The target is a bacterial protein containing a mycothiol-dependent maleylpyruvate isomerase metal-binding domain, possibly shown here as a single domain: MLDMFLKLDAKTRIPWFGPPMSAVSFATARLMETWAHGQDVVDALDVDRPGTERLRHVAHIGVLARPFSYQVHNKTVPDAAIRVELVSPAGAFWSWGDDETPNRVYGDALDFCLVVTQRRHLADTDLRIEGAAAEEWMTIAQTFAGPAGSGRQPGQFPKKR

The starting binder is a 63-residue miniprotein: DDLKEELKKLILRFVNNIFERSSFFSESSIEKFKKLVEKVKEFVENGNEEALKKLIEFVESLL

Predicted complex (target, then binder):
Amino acid sequence: MLDMFLKLDAKTRIPWFGPPMSAVSFATARLMETWAHGQDVVDALDVDRPGTERLRHVAHIGVLARPFSYQVHNKTVPDAAIRVELVSPAGAFWSWGDDETPNRVYGDALDFCLVVTQRRHLADTDLRIEGAAAEEWMTIAQTFAGPAGSGRQPGQFPKKR
Amino acid sequence: DDLKEELKKLILRFVNNIFERSSFFSESSIEKFKKLVEKVKEFVENGNEEALKKLIEFVESLL
């Protein structure tokens, strides 16, 4: 058990196909939940909350939860590879997945984290999505455990420009 | 209006403190957010100046 956690260092770039919750430490799931519920508070009061570099943990669990997202919807996760390329709030580049694939997600890390925690509908973000597998994933993505979330409606939280 | 801006400032400080400064994320911090969401919803639906003052006091109690 302990040795398996040591081998799953966050800096490891291997593809992850196992259950997302067993691969991601309990602390990372707690961080994601804390961030998502914090978003509910600021959204209720129409308060703008800027992203921070700790969002890399939320984005990471969002990527690893892809198989779970399909299971929640009684769907088979596609064998297609997906590349995620994000710009962090401080301007750093974050990426996951093989770069030789037509299925790609690009954009601000904040937008990606909002979608995968279901705090924004995809239409209320500036994410760019290419390929059928990436398009499907972004409609069902879910980082949190339990049944399929209700999500948000398009236009419910329009991105301020 | 001044009270609403004070609330927004307090909320942002609280949310940022929990997310950025906590070394450990606990069930307690998640419950604090859930309670705060419920209080905010009540304010938005039925709020007046008295309710706003109570909400500010509640947020201050969480800091």
């Amino acid at each position: 058990m302990l040795d398996m956690f040591l081998k799953l260092d966050a800096k490891t770039r291997i593809p992850w196909f196992g259950p997302p919750m067993s691969a991601v430490s309990f602390a990372t799931a707690r961080l994601m939940e804390t961030w998502a519920h914090g978003q509910d508070v600021v959204d209720a009061l129409d308060v703008d909350r800027p992203g921070t570099e700790r969002l890399r943990h939320v984005a990471h669990i969002g990527v690893l939860a892809r198989p779970f997202s399909y299971q929640v919807h009684n769907k088979t996760v596609p064998d297609a590879a997906i590349r995620v390329e994000l710009v962090s709030p401080a301007g750093a580049f974050w990426s996951w997945g093989d770069d030789e694939t037509p299925n790609r997600v690009y954009g601000d890390a904040l937008d990606f984290c909002l979608v995968v925690t279901q705090r924004r509908h995809l239409a209320d973000t500036d994410l760019r999505i290419e390929g059928a597998a990436a398009e499907e994933w972004m409609t069902i993505a879910q980082t949190f455990a339990g049944p399929a979330g209700s999500g948000r409606q398009p236009g419910q939280f329009p991105k301020k420009r | 209006d001044d009270l609403k801006e004070e609330l927004k400032k307090l909320i942002l400080r609280f949310v940022n403190n929990i997310f950025e400064r906590s070394s450990f994320f606990s069930e307690s911090s998640i419950e604090k957010f859930k309670k705060l969401v419920e209080k905010v919803k009540e304010f938005v639906e039925n709020g007046n100046e008295e309710a706003l003052k109570k909400l500010i006091e509640f947020v201050e109690s969480l800091l």

The site on the target runs along a helical stretch from Arg30 to Leu45, through a loop containing Val47, Arg49 and Thr52, and on to Arg54, with Arg152 nearby. The binder covers it with two helices and the loop that joins them. All structures here are computed, and every verdict on binding rests on a prediction for the interface, not on a measurement. Each design adds mutations to the reference, the best sequence up to that point, and is compared with it.

## Design 1: Ile18Ser + Lys41Arg

Binder Ile18, in the first helix, only grazes target Thr34, and binder Lys41, in the second, has no steady partner. The pair of mutations is predicted to be favorable for binding and becomes the reference.

Ser18 remains marginal, while Arg41 lies near the like-charged target Arg152. Binder Phe19 reaches target Val58, but several contacts with target Arg54 disappear. These changes do not explain the gain.

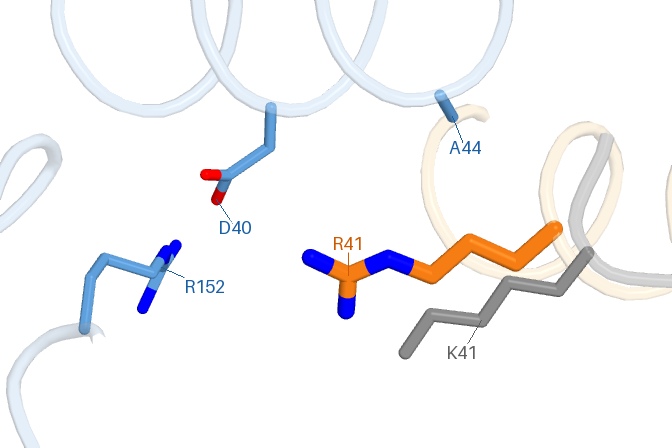
Lys41Arg near target Asp40, Ala44 and Arg152, with the old side chain in gray, the new one in orange and target residues in blue. Here and below, any dashes link polar atoms that lie close in one sampled model; the text goes by what most predictions agree on, which may be fewer bonds.

## Design 2: Leu12Glu + Phe19Leu

Both positions are in the binder's first helix. Leu12 rests on target Val47 and Arg49, and Phe19 lies against target Leu31, Trp35, Arg54, Leu55 and Val58. The predicted outcome, relative to the reference, is a large loss.

No reliable complex emerges. Placing a charge beside a valine and shrinking a well-surrounded aromatic side chain could each be responsible.

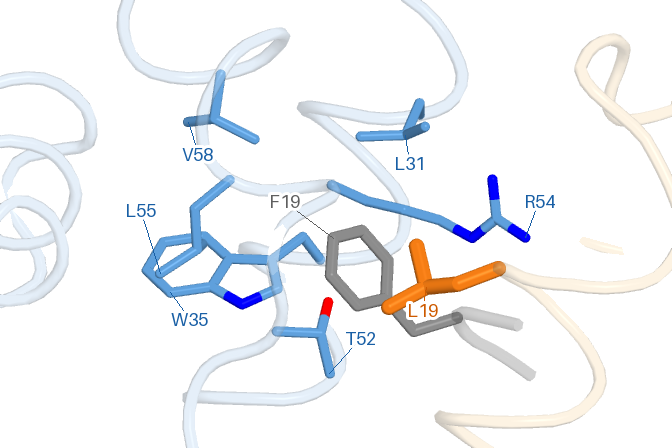
Phe19Leu among target Leu31, Trp35, Arg54, Leu55 and Val58.

## Design 3: Glu20Asn + Val40Glu

Binder Glu20, at the end of the first helix, brushes target Thr52 and Arg54. Binder Val40, in the second, sits against target Ala44 and Leu45. Versus the reference, this variant is predicted to be a much weaker binder.

Its placement is uncertain. A carboxylate is a poor match for alanine and leucine, although removing the negative charge near target Arg54 may also contribute.

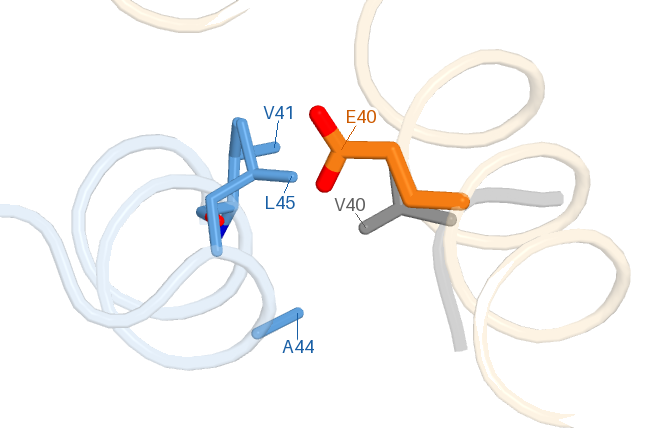
Val40Glu beside target Val41, Ala44 and Leu45.

## Design 4: Ile11Ala

Binder Ile11 projects from the first helix onto target Val41 and Leu45. With alanine here, engagement with the target is expected to be greatly enhanced, and the variant becomes the reference.

Ala11 scarcely reaches either residue, but its neighbors gain contacts: binder Lys8 meets target Leu45, and binder Val15 meets target Val41. Binder Arg41 forms a salt bridge with target Asp40, while binder Val37 leaves target Val41. The branched isoleucine probably took up too much room, so a methyl group lets the helices settle better.

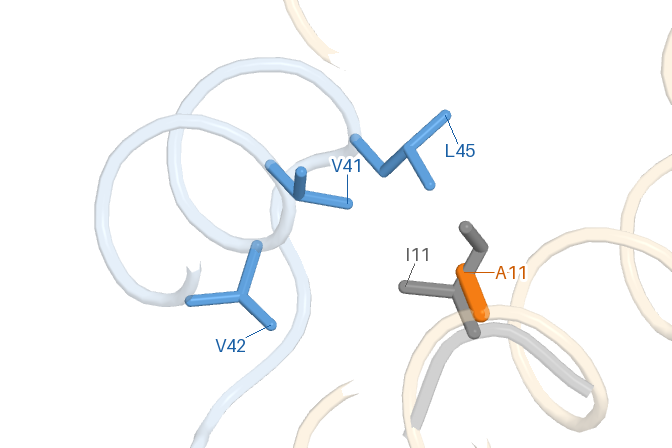
Ile11Ala facing target Val41, Val42 and Leu45.

## Design 5: Phe33Glu + Lys34Glu

In the binder's second helix, Phe33 covers target Thr34, His37, Gly38 and Val41, and Lys34 leans on target His37. Predicted engagement of the target wanes with this pair.

Both glutamates touch only target His37, and binder Val15 and Phe25 lose some packing. The likely costs are lost nonpolar cover and added negative charge near target Glu33 and Asp40.

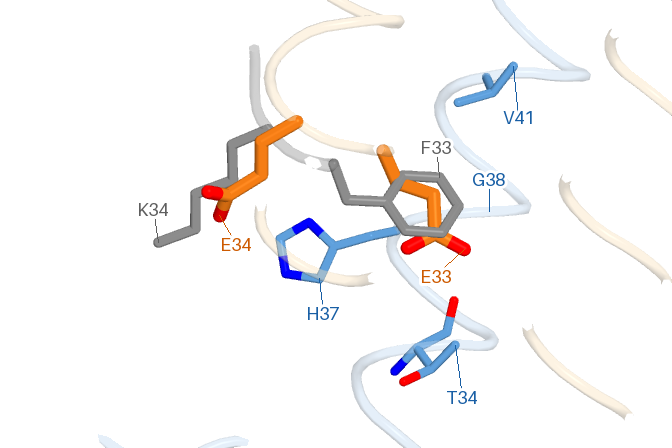
Phe33Glu + Lys34Glu opposite target Thr34, His37, Gly38 and Val41.

## Design 6: Ser23Pro + Val37Ala

Ser23, in the binder's loop, has no steady target contact, while Val37, in its second helix, rests on target Asp40. The variant is predicted to bind far worse.

Pro23 picks up target Ala27, but Ala37 makes only glancing contact and binder Phe33 loses target Val41. Proline may constrain the loop, or alanine may leave the helix poorly supported.

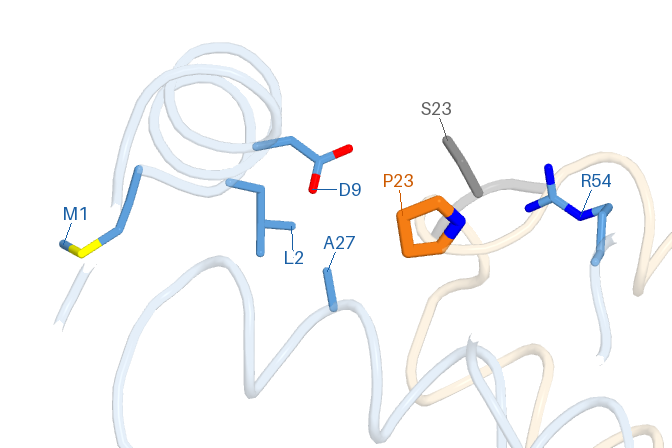
Ser23Pro with target residues including Ala27 and Arg54.

## Design 7: Leu7Glu + Leu12Ile

In the binder's first helix, Leu7 meets target Leu45, and Leu12 meets target Val47 and Arg49. Together the mutations are predicted to be strongly unfavorable for binding.

The model cannot dock this variant convincingly. Glutamate replaces a leucine pairing with a charge, and isoleucine branches closer to the backbone, so either could disturb the fit.

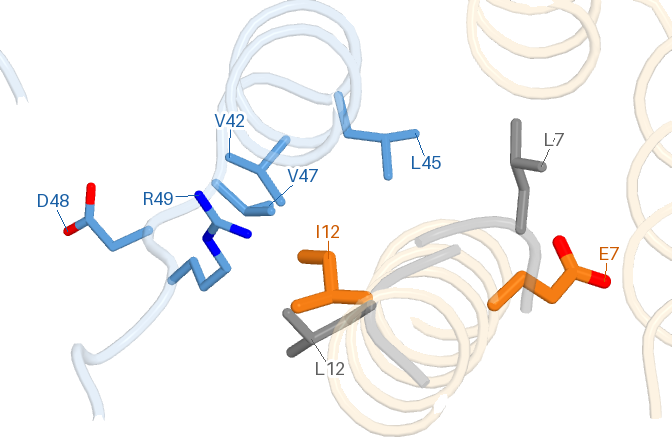
Leu7Glu + Leu12Ile near target Leu45, Val47 and Arg49.

## Design 8: Phe24Tyr + Arg41His

Binder Phe24 is a loop residue without a steady target partner. Binder Arg41 forms the salt bridge with target Asp40. Against the reference, the computed outcome is a loss.

Tyr24 finds no partner either, His41 merely brushes target Ala44, and binder Lys8 loses target Leu45. Histidine is shorter than arginine and mostly uncharged, making the missing bridge a plausible cause, though the tyrosine may share the cost.

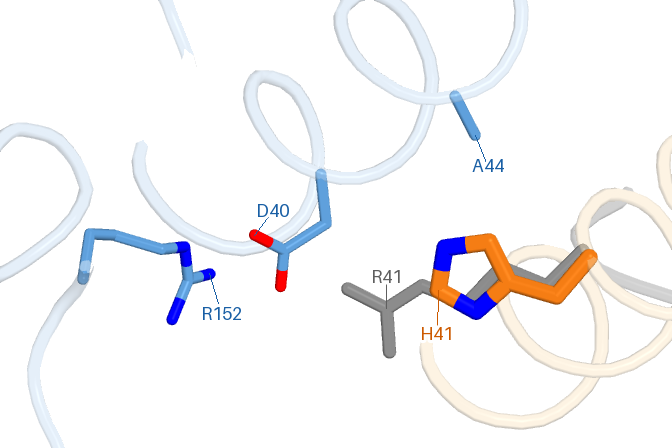
Arg41His near target Asp40, Ala44 and Arg152.

## Design 9: Leu12Tyr + Ser28Arg

Binder Leu12 lies on target Val47 and Arg49, whereas binder Ser28, early in the second helix, has no lasting target contact. Versus the reference, this variant is predicted to be the stronger binder, and it takes over as the reference.

Tyr12 keeps both partners, and Arg28 stays clear of the target. Binder Glu20 gains a hydrogen bond to target Thr52, and binder Ser22 a backbone hydrogen bond to target Arg54. A flat ring may suit the target loop, but its effect cannot be separated from that of Arg28.

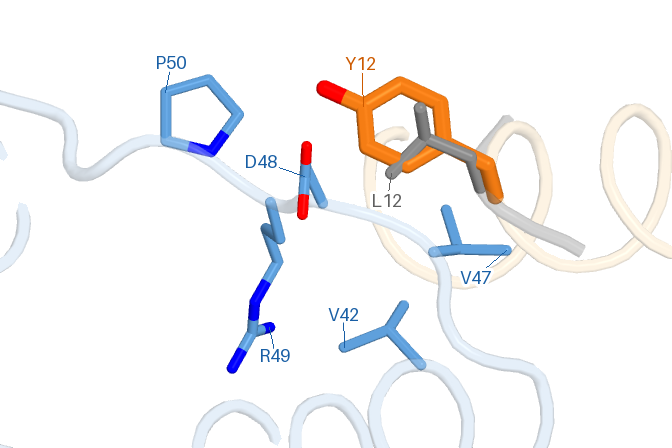
Leu12Tyr beside target Val47, Arg49 and Pro50.

## Design 10: Ser22Glu + Arg41Lys

Ser22, in the binder's loop, makes a backbone hydrogen bond to target Arg54, and binder Arg41 pairs with target Asp40. If the binder takes on both mutations, its engagement is expected to be impaired.

Glu22 retains the backbone bond, but Lys41 has no steady contact. This suggests that positive charge alone is insufficient, and that arginine's reach and broad guanidinium group help it hold the aspartate.

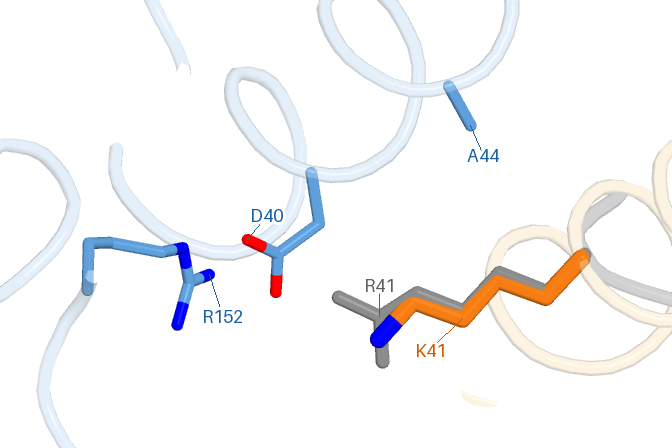
Arg41Lys near target Asp40, Ala44 and Arg152.

## Design 11: Lys8Phe + Phe19Thr

In the binder's first helix, Lys8 lies along target Leu45 and Val47, and Phe19 contacts target Leu31, Trp35, Arg54 and Leu55. Modelled engagement falls sharply.

No trustworthy pose is found. Threonine is too small and polar to replace the ring's packing, a likely explanation, although the bulk added at position 8 may also interfere.

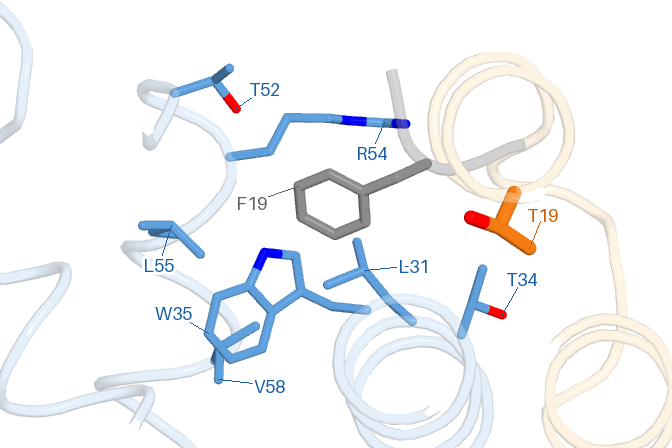
Phe19Thr near target Leu31, Trp35, Arg54 and Leu55, with the variant laid onto the earlier design's pose.

## Design 12: Ser26Ala

Ser26, in the binder's loop, makes only slight contact with target Arg30. The alanine variant is predicted to bind much worse.

Ala26 is still peripheral, but the loop's contacts shift. Binder Phe25 loses target Arg30 and Leu31, and binder Glu20 loses packing on target Thr52, while binder Ser22 and Phe24 find new partners. A serine just before a helix often caps it through its hydroxyl, so Ser26 may be holding the loop in shape.

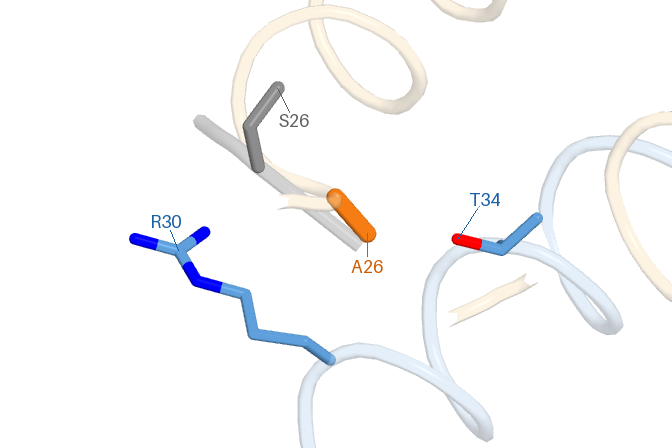
Ser26Ala near target Arg30 and Thr34, with the old binder laid onto the new pose.

## Design 13: Ile30Gln

Binder Ile30, in the second helix, presses against target Glu33 and Thr34. Ile30Gln is predicted to be highly unfavorable for binding.

Gln30 forms a hydrogen bond to target Thr34, but binder Phe25 loses that residue, and binder Glu20 and Ser22 lose contacts with target Thr52 and Arg54. One new polar interaction apparently cannot replace the nonpolar support that isoleucine provides beside the loop.

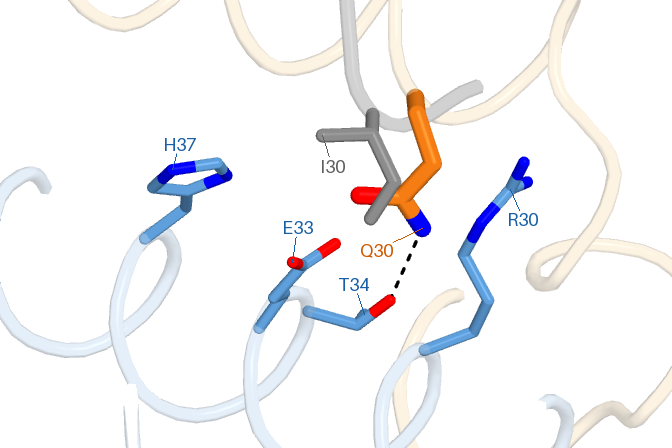
Ile30Gln among target Arg30, Glu33, Thr34 and His37.

## Design 14: Val37Ser

Binder Val37 sits against target His37 and Asp40. With the reference as the point of comparison, the predicted result is a loss.

Ser37 hardly touches the target, and binder Arg41, one turn away, loses its bridge to target Asp40. As the alanine in design 6 also suggests, this position seems to need enough bulk to support the helix.

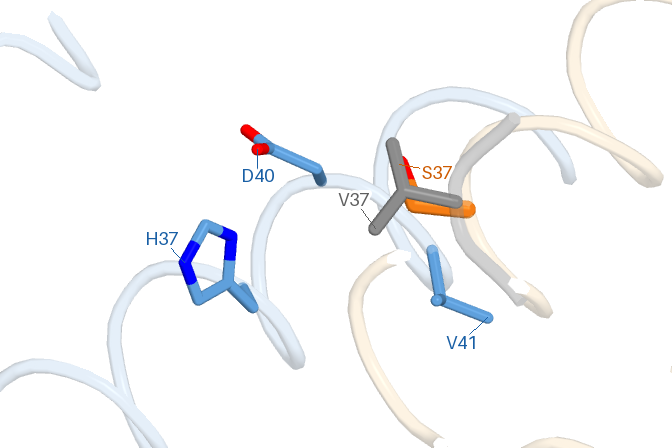
Val37Ser opposite target His37, Asp40 and Val41.

## Design 15: Phe19Arg + Val40Pro

Binder Phe19 occupies the patch around target Leu31 and Trp35, and binder Val40 touches target Leu45. Compared with the reference, the variant is expected to be a far weaker binder.

Its position on the target is unresolved. Arginine brings positive charge to a largely nonpolar patch beside target Arg54, and proline tends to break a helix. Either could suffice.

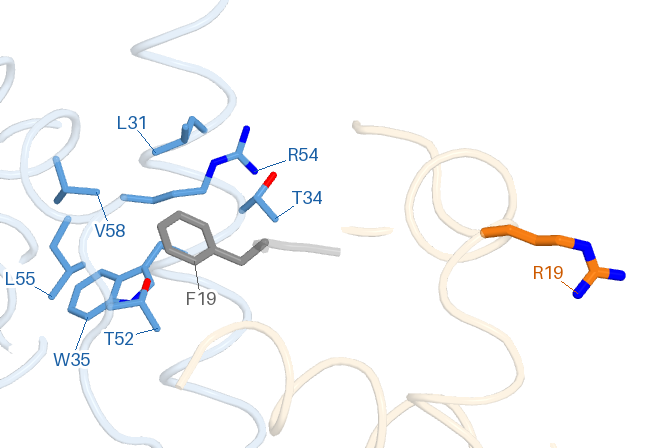
Phe19Arg near target Leu31, Trp35, Arg54 and Leu55, with the variant laid onto the earlier design's pose.

## Design 16: Lys8Leu + Val40Thr

Binder Lys8 and Val40 approach target Leu45 from different helices, and Lys8 also touches target Val47. With both replaced, engagement is predicted to be severely impaired.

Again there is no dependable pose. Threonine puts a hydroxyl against leucine, and losing the lysine removes a positive charge near the acidic target loop. The two effects cannot be told apart.

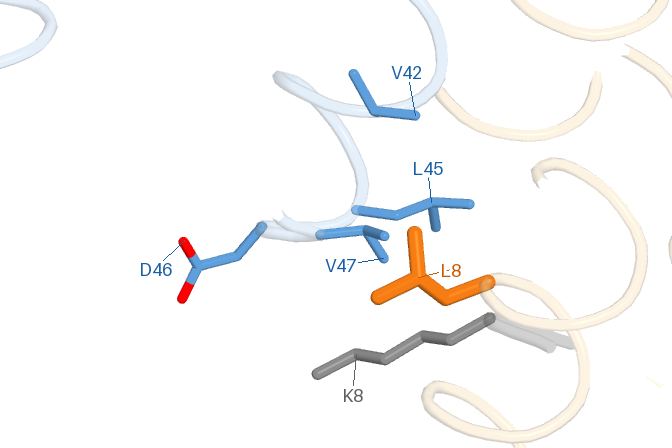
Lys8Leu near target Leu45, Asp46 and Val47, with the variant laid onto the earlier design's pose.

## Design 17: Phe24Trp

Binder Phe24 has no consistent contact with the target. Predicted engagement weakens when it becomes tryptophan.

Trp24 also lacks a partner, and binder Glu20 even gains a backbone hydrogen bond to target Arg54. The contacts leave the loss unexplained, but it cautions against blaming design 8 entirely on its histidine.

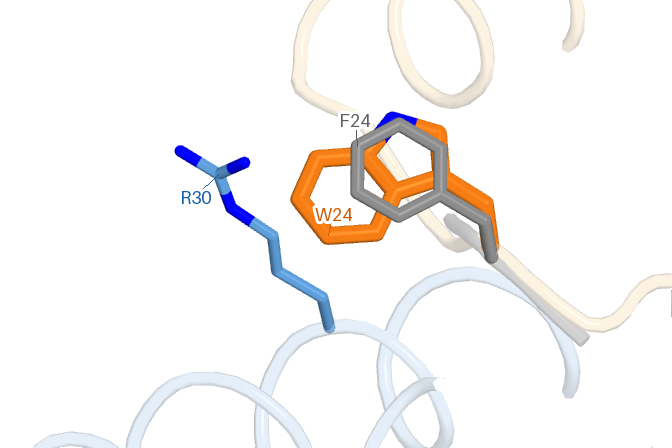
Phe24Trp near target Arg30.

## Design 18: Phe33Leu

Binder Phe33 lies across target Thr34, His37 and Gly38. The leucine variant is predicted to bind better and becomes the reference.

Leu33 retains only the contact with target Thr34. A smaller side chain may fit this helical face more comfortably while keeping the nonpolar character that glutamate removed in design 5.

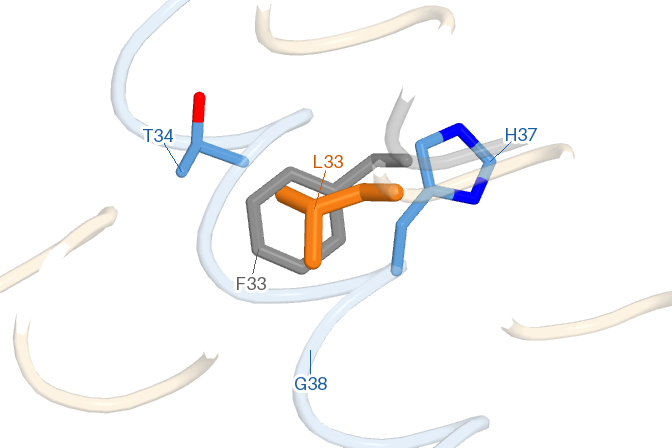
Phe33Leu opposite target Thr34, His37 and Gly38.

## Design 19: Ser22Glu + Phe25Gly

In the binder's loop, Ser22 makes its backbone bond to target Arg54, while Phe25 covers target Arg30, Leu31 and Thr34 and makes a backbone bond to Arg30. The pair is predicted to be roughly neutral for binding, and the reference stays.

Glu22 preserves its bond, Gly25 only skims the surface, and binder Phe19 gains target Val58. The ring at position 25 may matter less than its contacts suggest, unless Glu22 compensates for its removal.

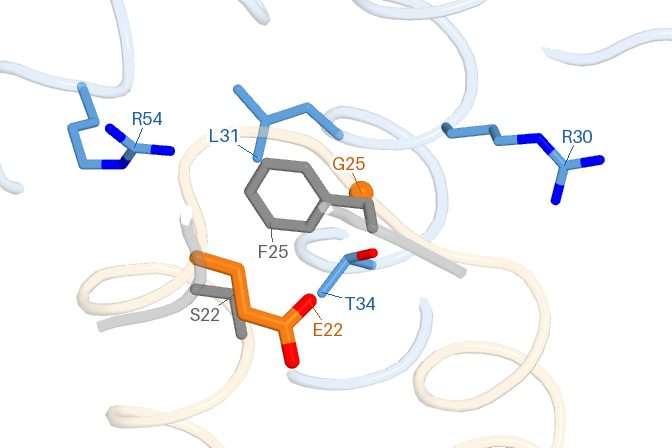
Ser22Glu + Phe25Gly near target Arg30, Leu31, Thr34 and Arg54.

## The resulting binder

The best sequence overall is design 18, which carries Ile11Ala + Leu12Tyr + Ile18Ser + Ser28Arg + Phe33Leu + Lys41Arg: DDLKEELKKLAYRFVNNSFERSSFFSERSIEKLKKLVEKVREFVENGNEEALKKLIEFVESLL

Its interface is modelled with confidence, and it is predicted to bind far better than the starting binder.

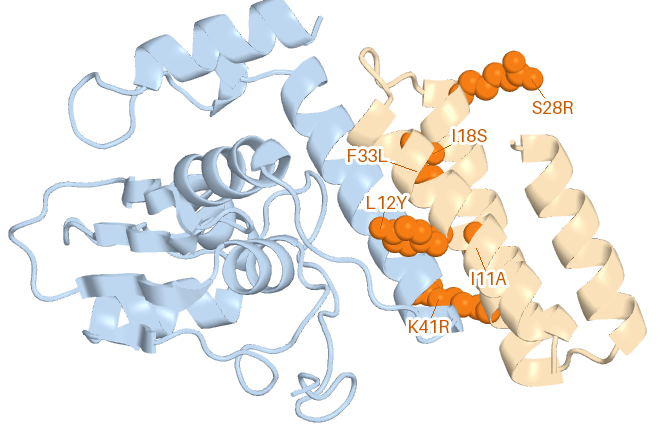
The whole final complex, with the target in pale blue, the binder in pale orange and side chains that differ from the start as orange spheres.

## What the target asks of a binder

The predictions favor nonpolar side chains sized to fit the target helix. On the binder, that means a small alanine at position 11 facing target Val41 and Leu45, leucine over phenylalanine at 33, isoleucine over glutamine at 30, and valine over serine at 37.

They also favor keeping binder Phe19 against target Leu31, Trp35 and Arg54, and binder Leu7, Lys8 and Val40 around target Leu45. Every design that replaces one of these loses its pose, though always with a second mutation present. Binder Tyr12 on target Val47 and Arg49 likewise has support only as part of a pair.

Among polar features, the predictions lean toward arginine at binder position 41, bridging to target Asp40, and a binder loop that keeps Ser26 and its backbone bond to target Arg54. They argue against charges or polar groups on the nonpolar patches, proline within a helix, a larger ring at binder position 24, and added bulk where the helices already meet closely.